Mutations in a minibinder against an Lcl C-terminal domain-containing protein

The target is an Lcl C-terminal domain-containing protein from Betaproteobacteria.

Target sequence: MLAGLCLLGSAQAQSRYTVASSGTEVTDTKTGLTWQRCSAGQSWNGSTCTGSAATYTHEQALAYAKTQTGWRLPSVKELSSLADKGRSNPAIDTTAFPATASDWYWTSSPVVGSPVSAWDVSFNYGGVNGASRDLTYHVRLVR

Starting binder sequence: MIHFDNPELSEMGFDAIEELESKDLTYEEKLEILAKKIEEADSEIAAMAYLLAYMIFLDEYEAEQ

A model of the two together, with the target as the first chain:
Amino acid sequence: MLAGLCLLGSAQAQSRYTVASSGTEVTDTKTGLTWQRCSAGQSWNGSTCTGSAATYTHEQALAYAKTQTGWRLPSVKELSSLADKGRSNPAIDTTAFPATASDWYWTSSPVVGSPVSAWDVSFNYGGVNGASRDLTYHVRLVR
Amino acid sequence: MIHFDNPELSEMGFDAIEELESKDLTYEEKLEILAKKIEEADSEIAAMAYLLAYMIFLDEYEAEQ
């Protein structure tokens, strides 16, 4: 029995997502990133994210992130890492990220060759798109 | 404009990104590998998935220059 095979016991349920004691932040143990639990525009009420997930143009999304000291808009790689292949509508762990919109979220990542576009991620089915920065999409911040 | 909203395509593209990131490769090496995979792809979905990965690494590489 090799060392890797010696771990055939019960799966230690190392939850991928660790929720901070405040309930407002989620650390993804797969990536080491910490995320705001609620979409921008929502508020944590002690049990779930309440209110409407706001939408922003890309410029507004970057400006909003600046108001959240220590937080930033995620790159397309970072945000796509939250897309859960085994779910849909929304394609994300809704225990960790309740009330996530099943819609497009902005990233900070530019589209090479198209300065008027930025990458965005859908949590409907987990797709990725390059879209005009003038469109309005949701925001989830990371640190 | 550019549409990678096919979930199979996006999944394959990000799987390729994760695989290349697990290796000790420079951006130039990652881009060369992906350019070859695009050229050799046996389907449009595979070619587009590798193109997605290529564009993402190229954006990062140019940001570091």

All structures and effects on binding described here are predictions rather than measurements, and they may be mistaken.

The first mutant carries p.Ile2Lys, and its predicted affinity is about the same as that of the starting design, which serves as the reference. Position 2 lies in the binder's N-terminal loop. Neither version settles into a reliable position on the target, so there are no contacts to compare, and the mutation is not kept.

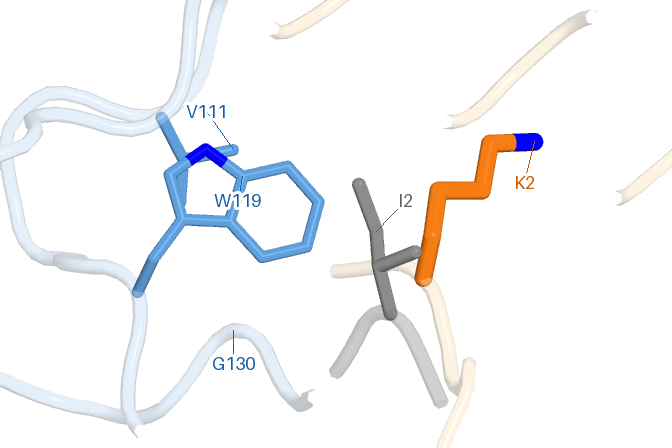
The p.Ile2Lys site with target Val111, Trp119 and Gly130, showing the old side chain in gray, the new one in orange and target residues in blue. These views use one predicted model apiece and draw its polar contacts as dashes; the text follows the consensus of the predictions, so the two can differ.

With p.Asp59Val, predicted affinity is lower. A carboxylate in the binder's third helix gives way to a branched hydrophobic group. The binding mode is uncertain before and after, so contacts cannot explain the loss.

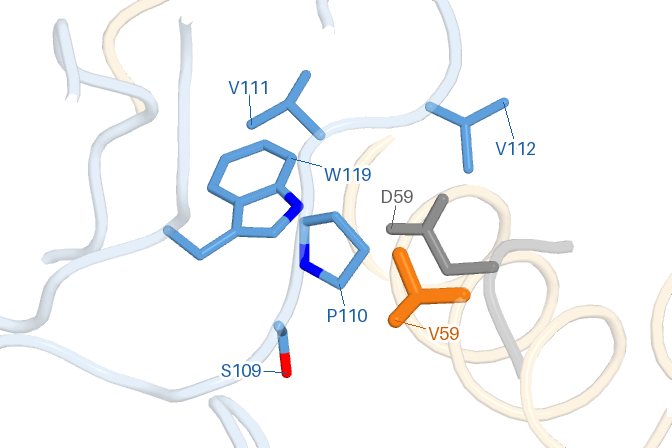
The p.Asp59Val site with target Ser109, Pro110, Val111, Val112 and Trp119.

The mutation p.Glu21Pro lowers predicted affinity. Again, no dependable complex emerges. Proline lacks the backbone NH needed for helical hydrogen bonding and may disturb the binder's first helix.

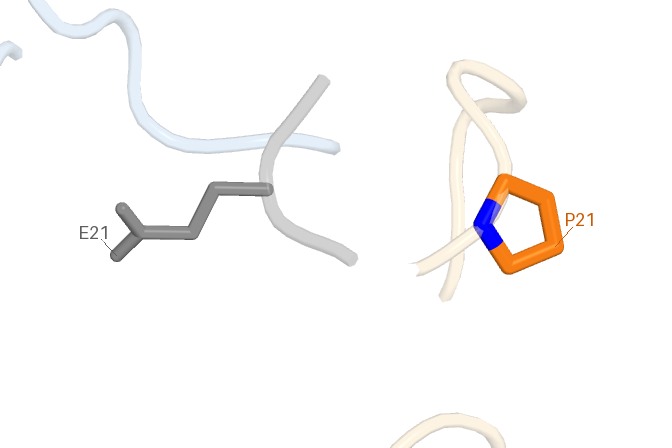
The p.Glu21Pro site, with the old binder overlaid on the new pose and no target residue near enough to draw.

For p.Ile2Met, predicted affinity is essentially unchanged. Where Ile2 had no defined contact, the binder's Met2 forms a main-chain hydrogen bond with the backbone of target Gly130. That bond does not use the methionine side chain and brings no evident gain, so the reference stays.

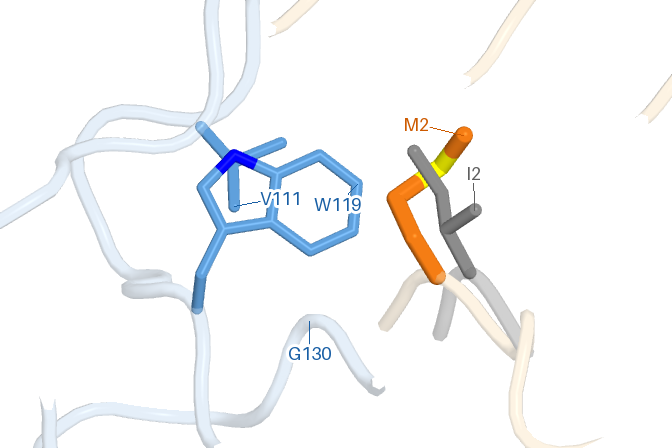
The p.Ile2Met site with target Val111, Trp119 and Gly130.

Predicted affinity is lower with p.Glu60Leu, which replaces an acid in the binder's third helix with a hydrophobic residue. The binder's placement remains unresolved, leaving no contact to account for the result.

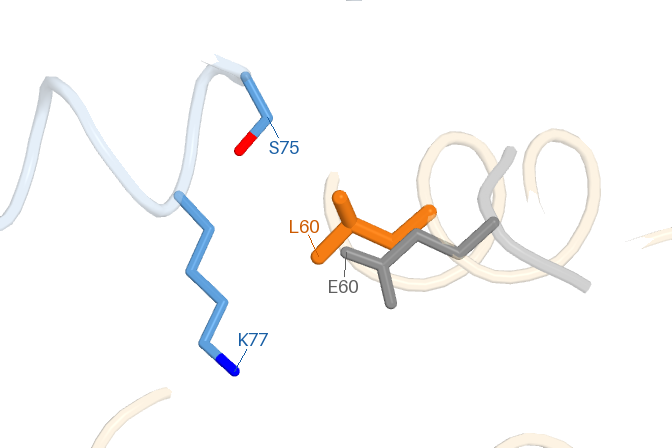
The p.Glu60Leu site with target Ser75 and Lys77.

Combining p.Pro7Ala and p.Phe57Thr gives lower predicted affinity. The binder loses a rigid residue from its first helix and an aromatic ring from its third. No trustworthy interface appears, and the two effects cannot be separated.

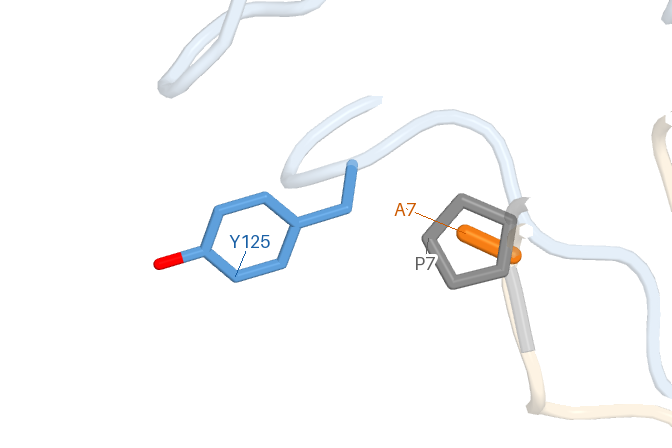
The p.Pro7Ala site with target Tyr125.

When p.Ile2Lys is paired with p.Met55Gln, predicted affinity is much higher, and the binder takes up a defined position. Its Lys2 makes a backbone hydrogen bond to target Asn129. Gln55, in the third helix, rests against target Pro110 and Trp119 and hydrogen bonds to the backbone of Val112. Glutamine has roughly methionine's reach but ends in an amide, which suits exposed backbone beside nonpolar side chains. Since p.Ile2Lys alone made no difference, Gln55 is the likelier cause, though it is not tested alone and the two may cooperate. This mutant becomes the reference.

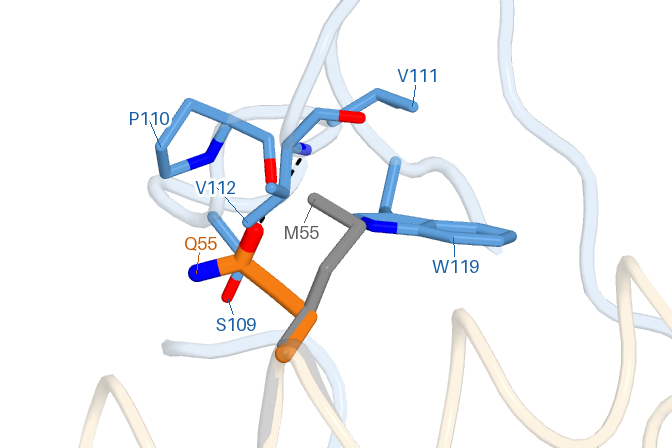
The p.Met55Gln site with target Ser109, Pro110, Val111, Val112 and Trp119, with the old binder overlaid on the new pose.

Introducing p.Asp59Asn makes predicted affinity much lower. The binder's Asp59 hydrogen bonds to target Ser109, whereas Asn59 only grazes it. Target Val112 also loses its contact with binder Tyr54 and gains one with Gln55. Aspartate and asparagine are nearly the same size, so the likely explanation is that a charged carboxylate accepts this hydrogen bond better than a neutral amide.

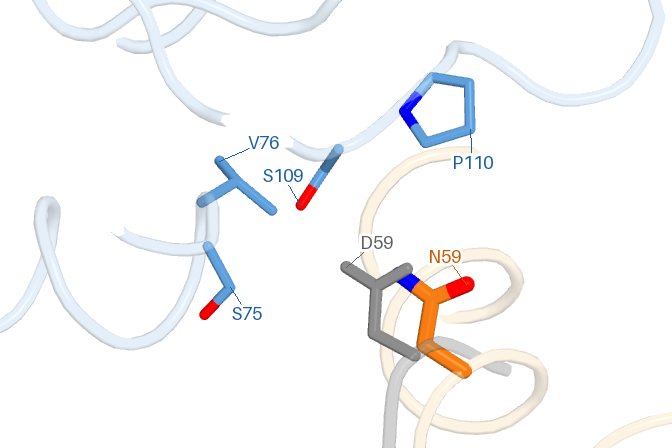
The p.Asp59Asn site with target Ser75, Val76, Ser109 and Pro110.

The p.Ile56Thr mutant has lower predicted affinity. In the binder's third helix, Ile56 lies against target Val76 and Lys77, but the smaller, more polar threonine reaches only Lys77. Neighboring Gln55 gains contact with target Ser109 while losing its hydrogen bond to the Val112 backbone. Hydrophobic bulk at position 56 probably helps seat the helix.

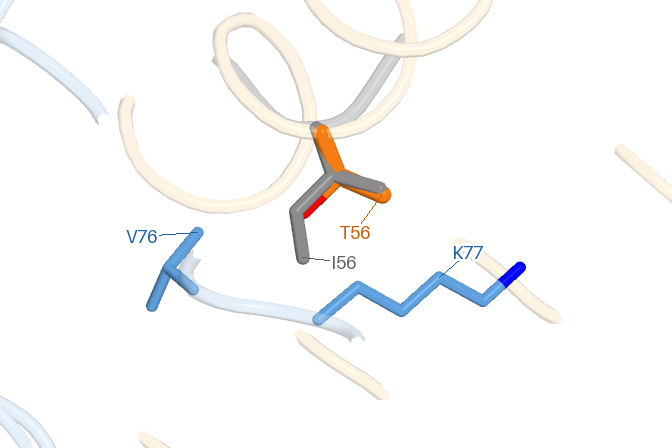
The p.Ile56Thr site with target Val76 and Lys77.

Together, p.Leu51Ile and p.Tyr54Asp leave predicted affinity much lower. In the reference, binder Leu51 leans on target Trp119 and Tyr54 on target Val112, while the mutant has no reliable binding mode. Isoleucine branches closer to the helix backbone, and aspartate puts a charge where an aromatic ring met a nonpolar surface. Either change, or both, could be responsible.

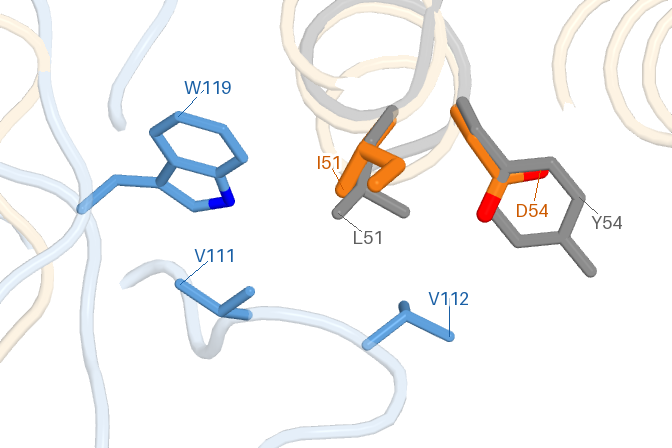
The p.Leu51Ile and p.Tyr54Asp sites with target Val111, Val112 and Trp119, with the mutant overlaid on the reference pose.

Predicted affinity falls with p.Asn6Tyr and p.Glu11Ala. In the binder's N-terminal loop, Asn6 has no lasting target contact, and tyrosine merely brushes target Asn129. In the first helix, alanine gives up the faint contact of Glu11 with target Lys85. Nearby, binder Asp5 stops resting against target Ser122 and Tyr125, and binder Ser10 loses its hydrogen bond to Lys85. These indirect losses may explain the decline, but they cannot be assigned to one mutation.

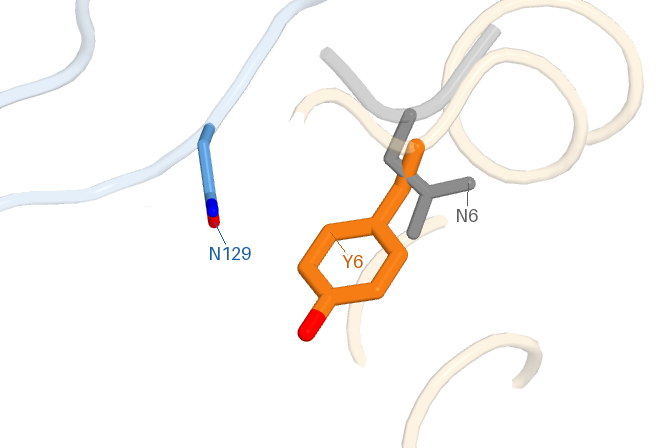
The p.Asn6Tyr site with target Asn129.

A mutant with p.Lys2Met and p.Glu21Asp shows much lower predicted affinity. Binder position 2 trades its backbone hydrogen bond to target Asn129 for one with Gly130, and Asp21 keeps the salt bridge that Glu21 made with target Lys77. The binder shifts, however. Its Pro7, Glu11 and Phe14 settle against target Tyr125, Lys85 and Val128, respectively, while its Asp5 loses hydrogen bonds to target Ser122 and the Tyr125 backbone. The shorter acid might pull the binder out of place, but neither mutation is isolated in this background.

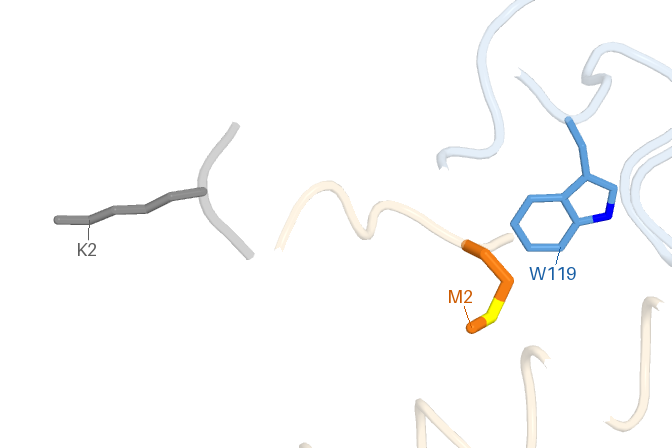
The p.Lys2Met site with target Trp119, with the old binder overlaid on the new pose.

With p.Leu51Lys, predicted affinity is higher. Leucine lay against target Trp119, whereas the binder's new lysine lies along target Val112 and hydrogen bonds to its backbone. A slender hydrocarbon chain tipped with a donor appears well suited to this target loop. Binder Met48 gains contact with target Val111, and Gln55 with Ser109. Binder Ser10 exchanges its hydrogen bond to target Lys85 and its packing against Val128 for a hydrogen bond to the Val128 backbone, while Asp5 loses packing against target Ser122. The reference now includes Lys51.

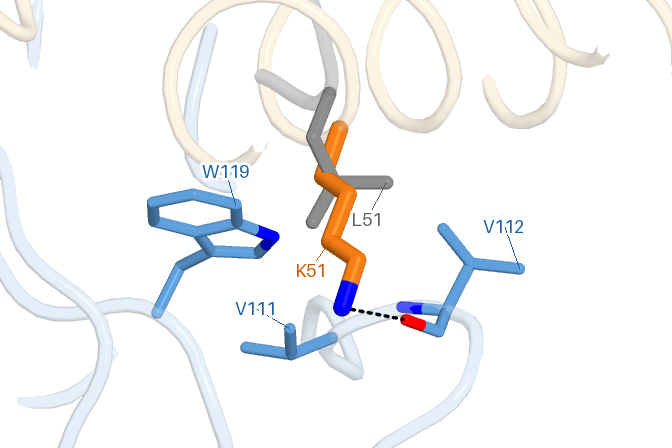
The p.Leu51Lys site with target Val111, Val112 and Trp119.

The mutation p.Asp59Glu raises predicted affinity. Both acids hydrogen bond to target Ser109, and the only other change is that binder Gln55 loses contact with target Trp119, so the contacts offer no clear explanation. Glutamate keeps the charge that asparagine lacked, and its extra reach or greater preference for helices may help. Glu59 is carried forward in the reference.

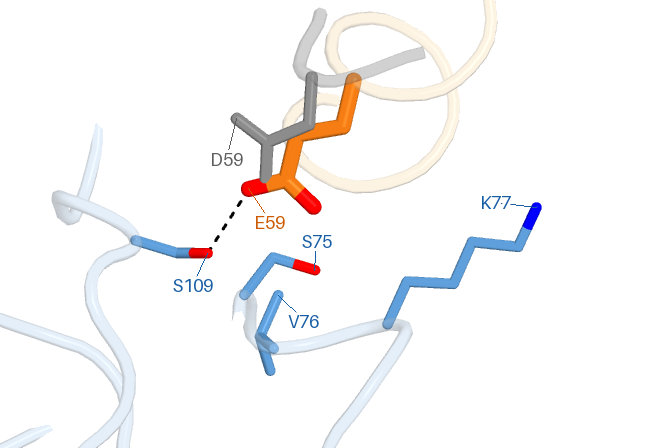
The p.Asp59Glu site with target Ser75, Val76, Lys77 and Ser109.

Predicted affinity is much lower for p.Phe14Ile. Phe14, in the binder's first helix, only skims target Ser80 and Val128, and isoleucine makes no persistent target contact. So small a difference hardly explains so large a loss. The ring may also support the binder's own fold.

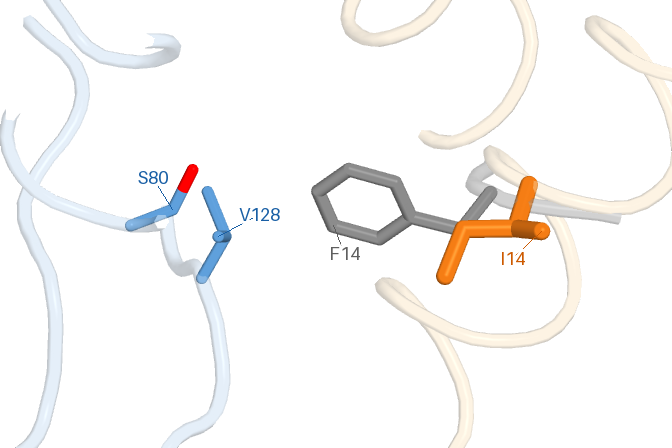
The p.Phe14Ile site with target Ser80 and Val128.

The p.Lys51Trp mutant has much lower predicted affinity. In the current reference, binder Lys51 touches target Val112 and Trp119 and hydrogen bonds to the Val112 backbone. With tryptophan, the binder's placement becomes uncertain. Leucine supported a defined complex without that side-chain hydrogen bond, so crowding by the rigid indole is a likelier cause than loss of the bond alone.

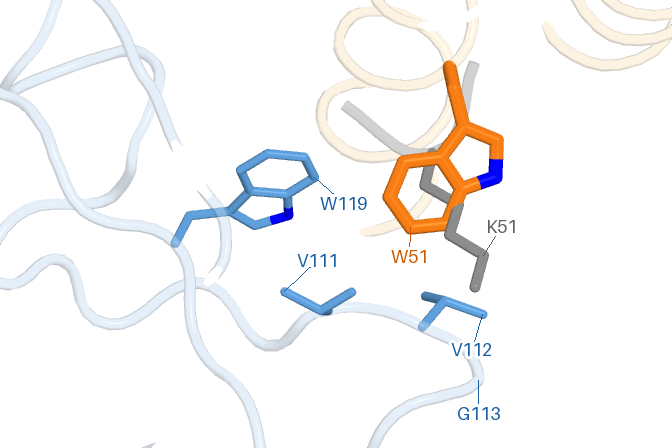
The p.Lys51Trp site with target Val111, Val112, Gly113 and Trp119.

With p.Lys2Asn, predicted affinity stays about level. The binder's Lys2 now makes only glancing contact with target Gly130, Ala131, Ser132 and Leu135, and asparagine is just as lightly engaged with Asn129. This fits the indifference to single substitutions seen earlier at position 2, and the reference keeps lysine.

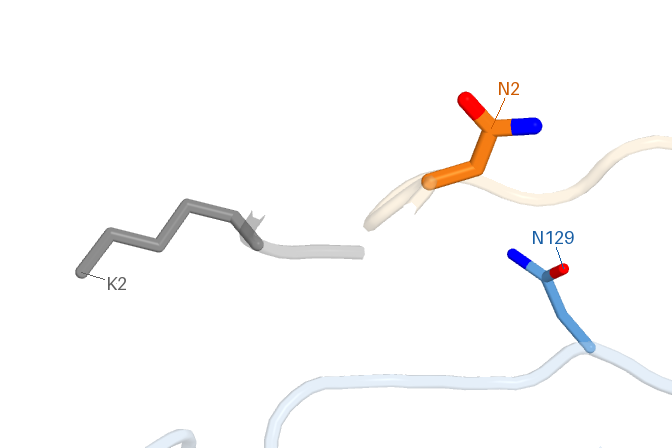
The p.Lys2Asn site with target Asn129, with the old binder overlaid on the new pose.

The best design overall carries p.Ile2Lys, p.Leu51Lys, p.Met55Gln and p.Asp59Glu. Its predicted affinity is much higher than that of the starting design, and its interface is modelled with confidence.

Final binder sequence: MKHFDNPELSEMGFDAIEELESKDLTYEEKLEILAKKIEEADSEIAAMAYKLAYQIFLEEYEAEQ

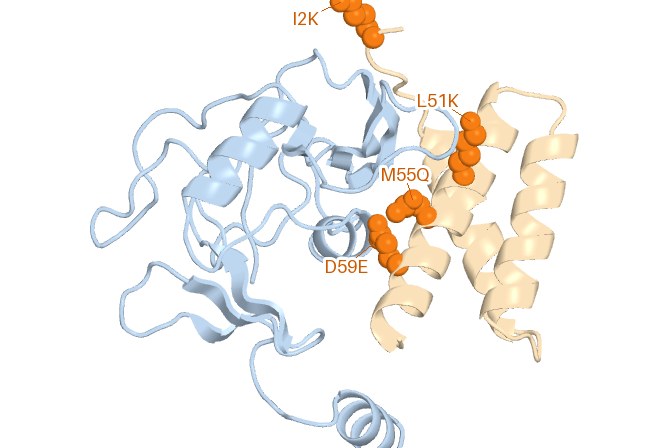
The whole final complex, with the target in pale blue, the binder in pale orange and side chains that differ from the start as orange spheres.

The predictions favor a binder whose third helix meets the target's Ser109 to Val112 loop and nearby Trp119 with long, flexible side chains that end in polar groups. Binder position 51 does best with lysine, which donates a hydrogen bond to the target's Val112 backbone. Position 55 appears to suit glutamine, lying against target Ser109 and Pro110. Position 59 favors an acid for target Ser109, with glutamate ahead of aspartate.

Around these, the modelled interface relies on nonpolar contact. Binder Met48 covers target Val111 and Trp119, Leu52 meets Val76, Trp119 and Val128, and Tyr54 rests on Val112. Binder Ile56 lies against target Lys77, which also forms a salt bridge with binder Glu60.

At the binder's N-terminal end, His3 hydrogen bonds to target Trp104 and Asp120, Phe4 pairs its backbone with target Gly130, and Asp5 hydrogen bonds to target Tyr125. Binder Leu9 touches target Trp119, and Ser10 bonds to the target's Val128 backbone. These residues are never mutated, so their importance is inferred from the model alone. Position 2 seems tolerant of different side chains.

The predictions argue against tryptophan at binder position 51, a neutral residue at 59, a smaller polar residue at 56, proline at 21 and leucine at 60. They also favor keeping Phe14, even though it makes little contact with the target.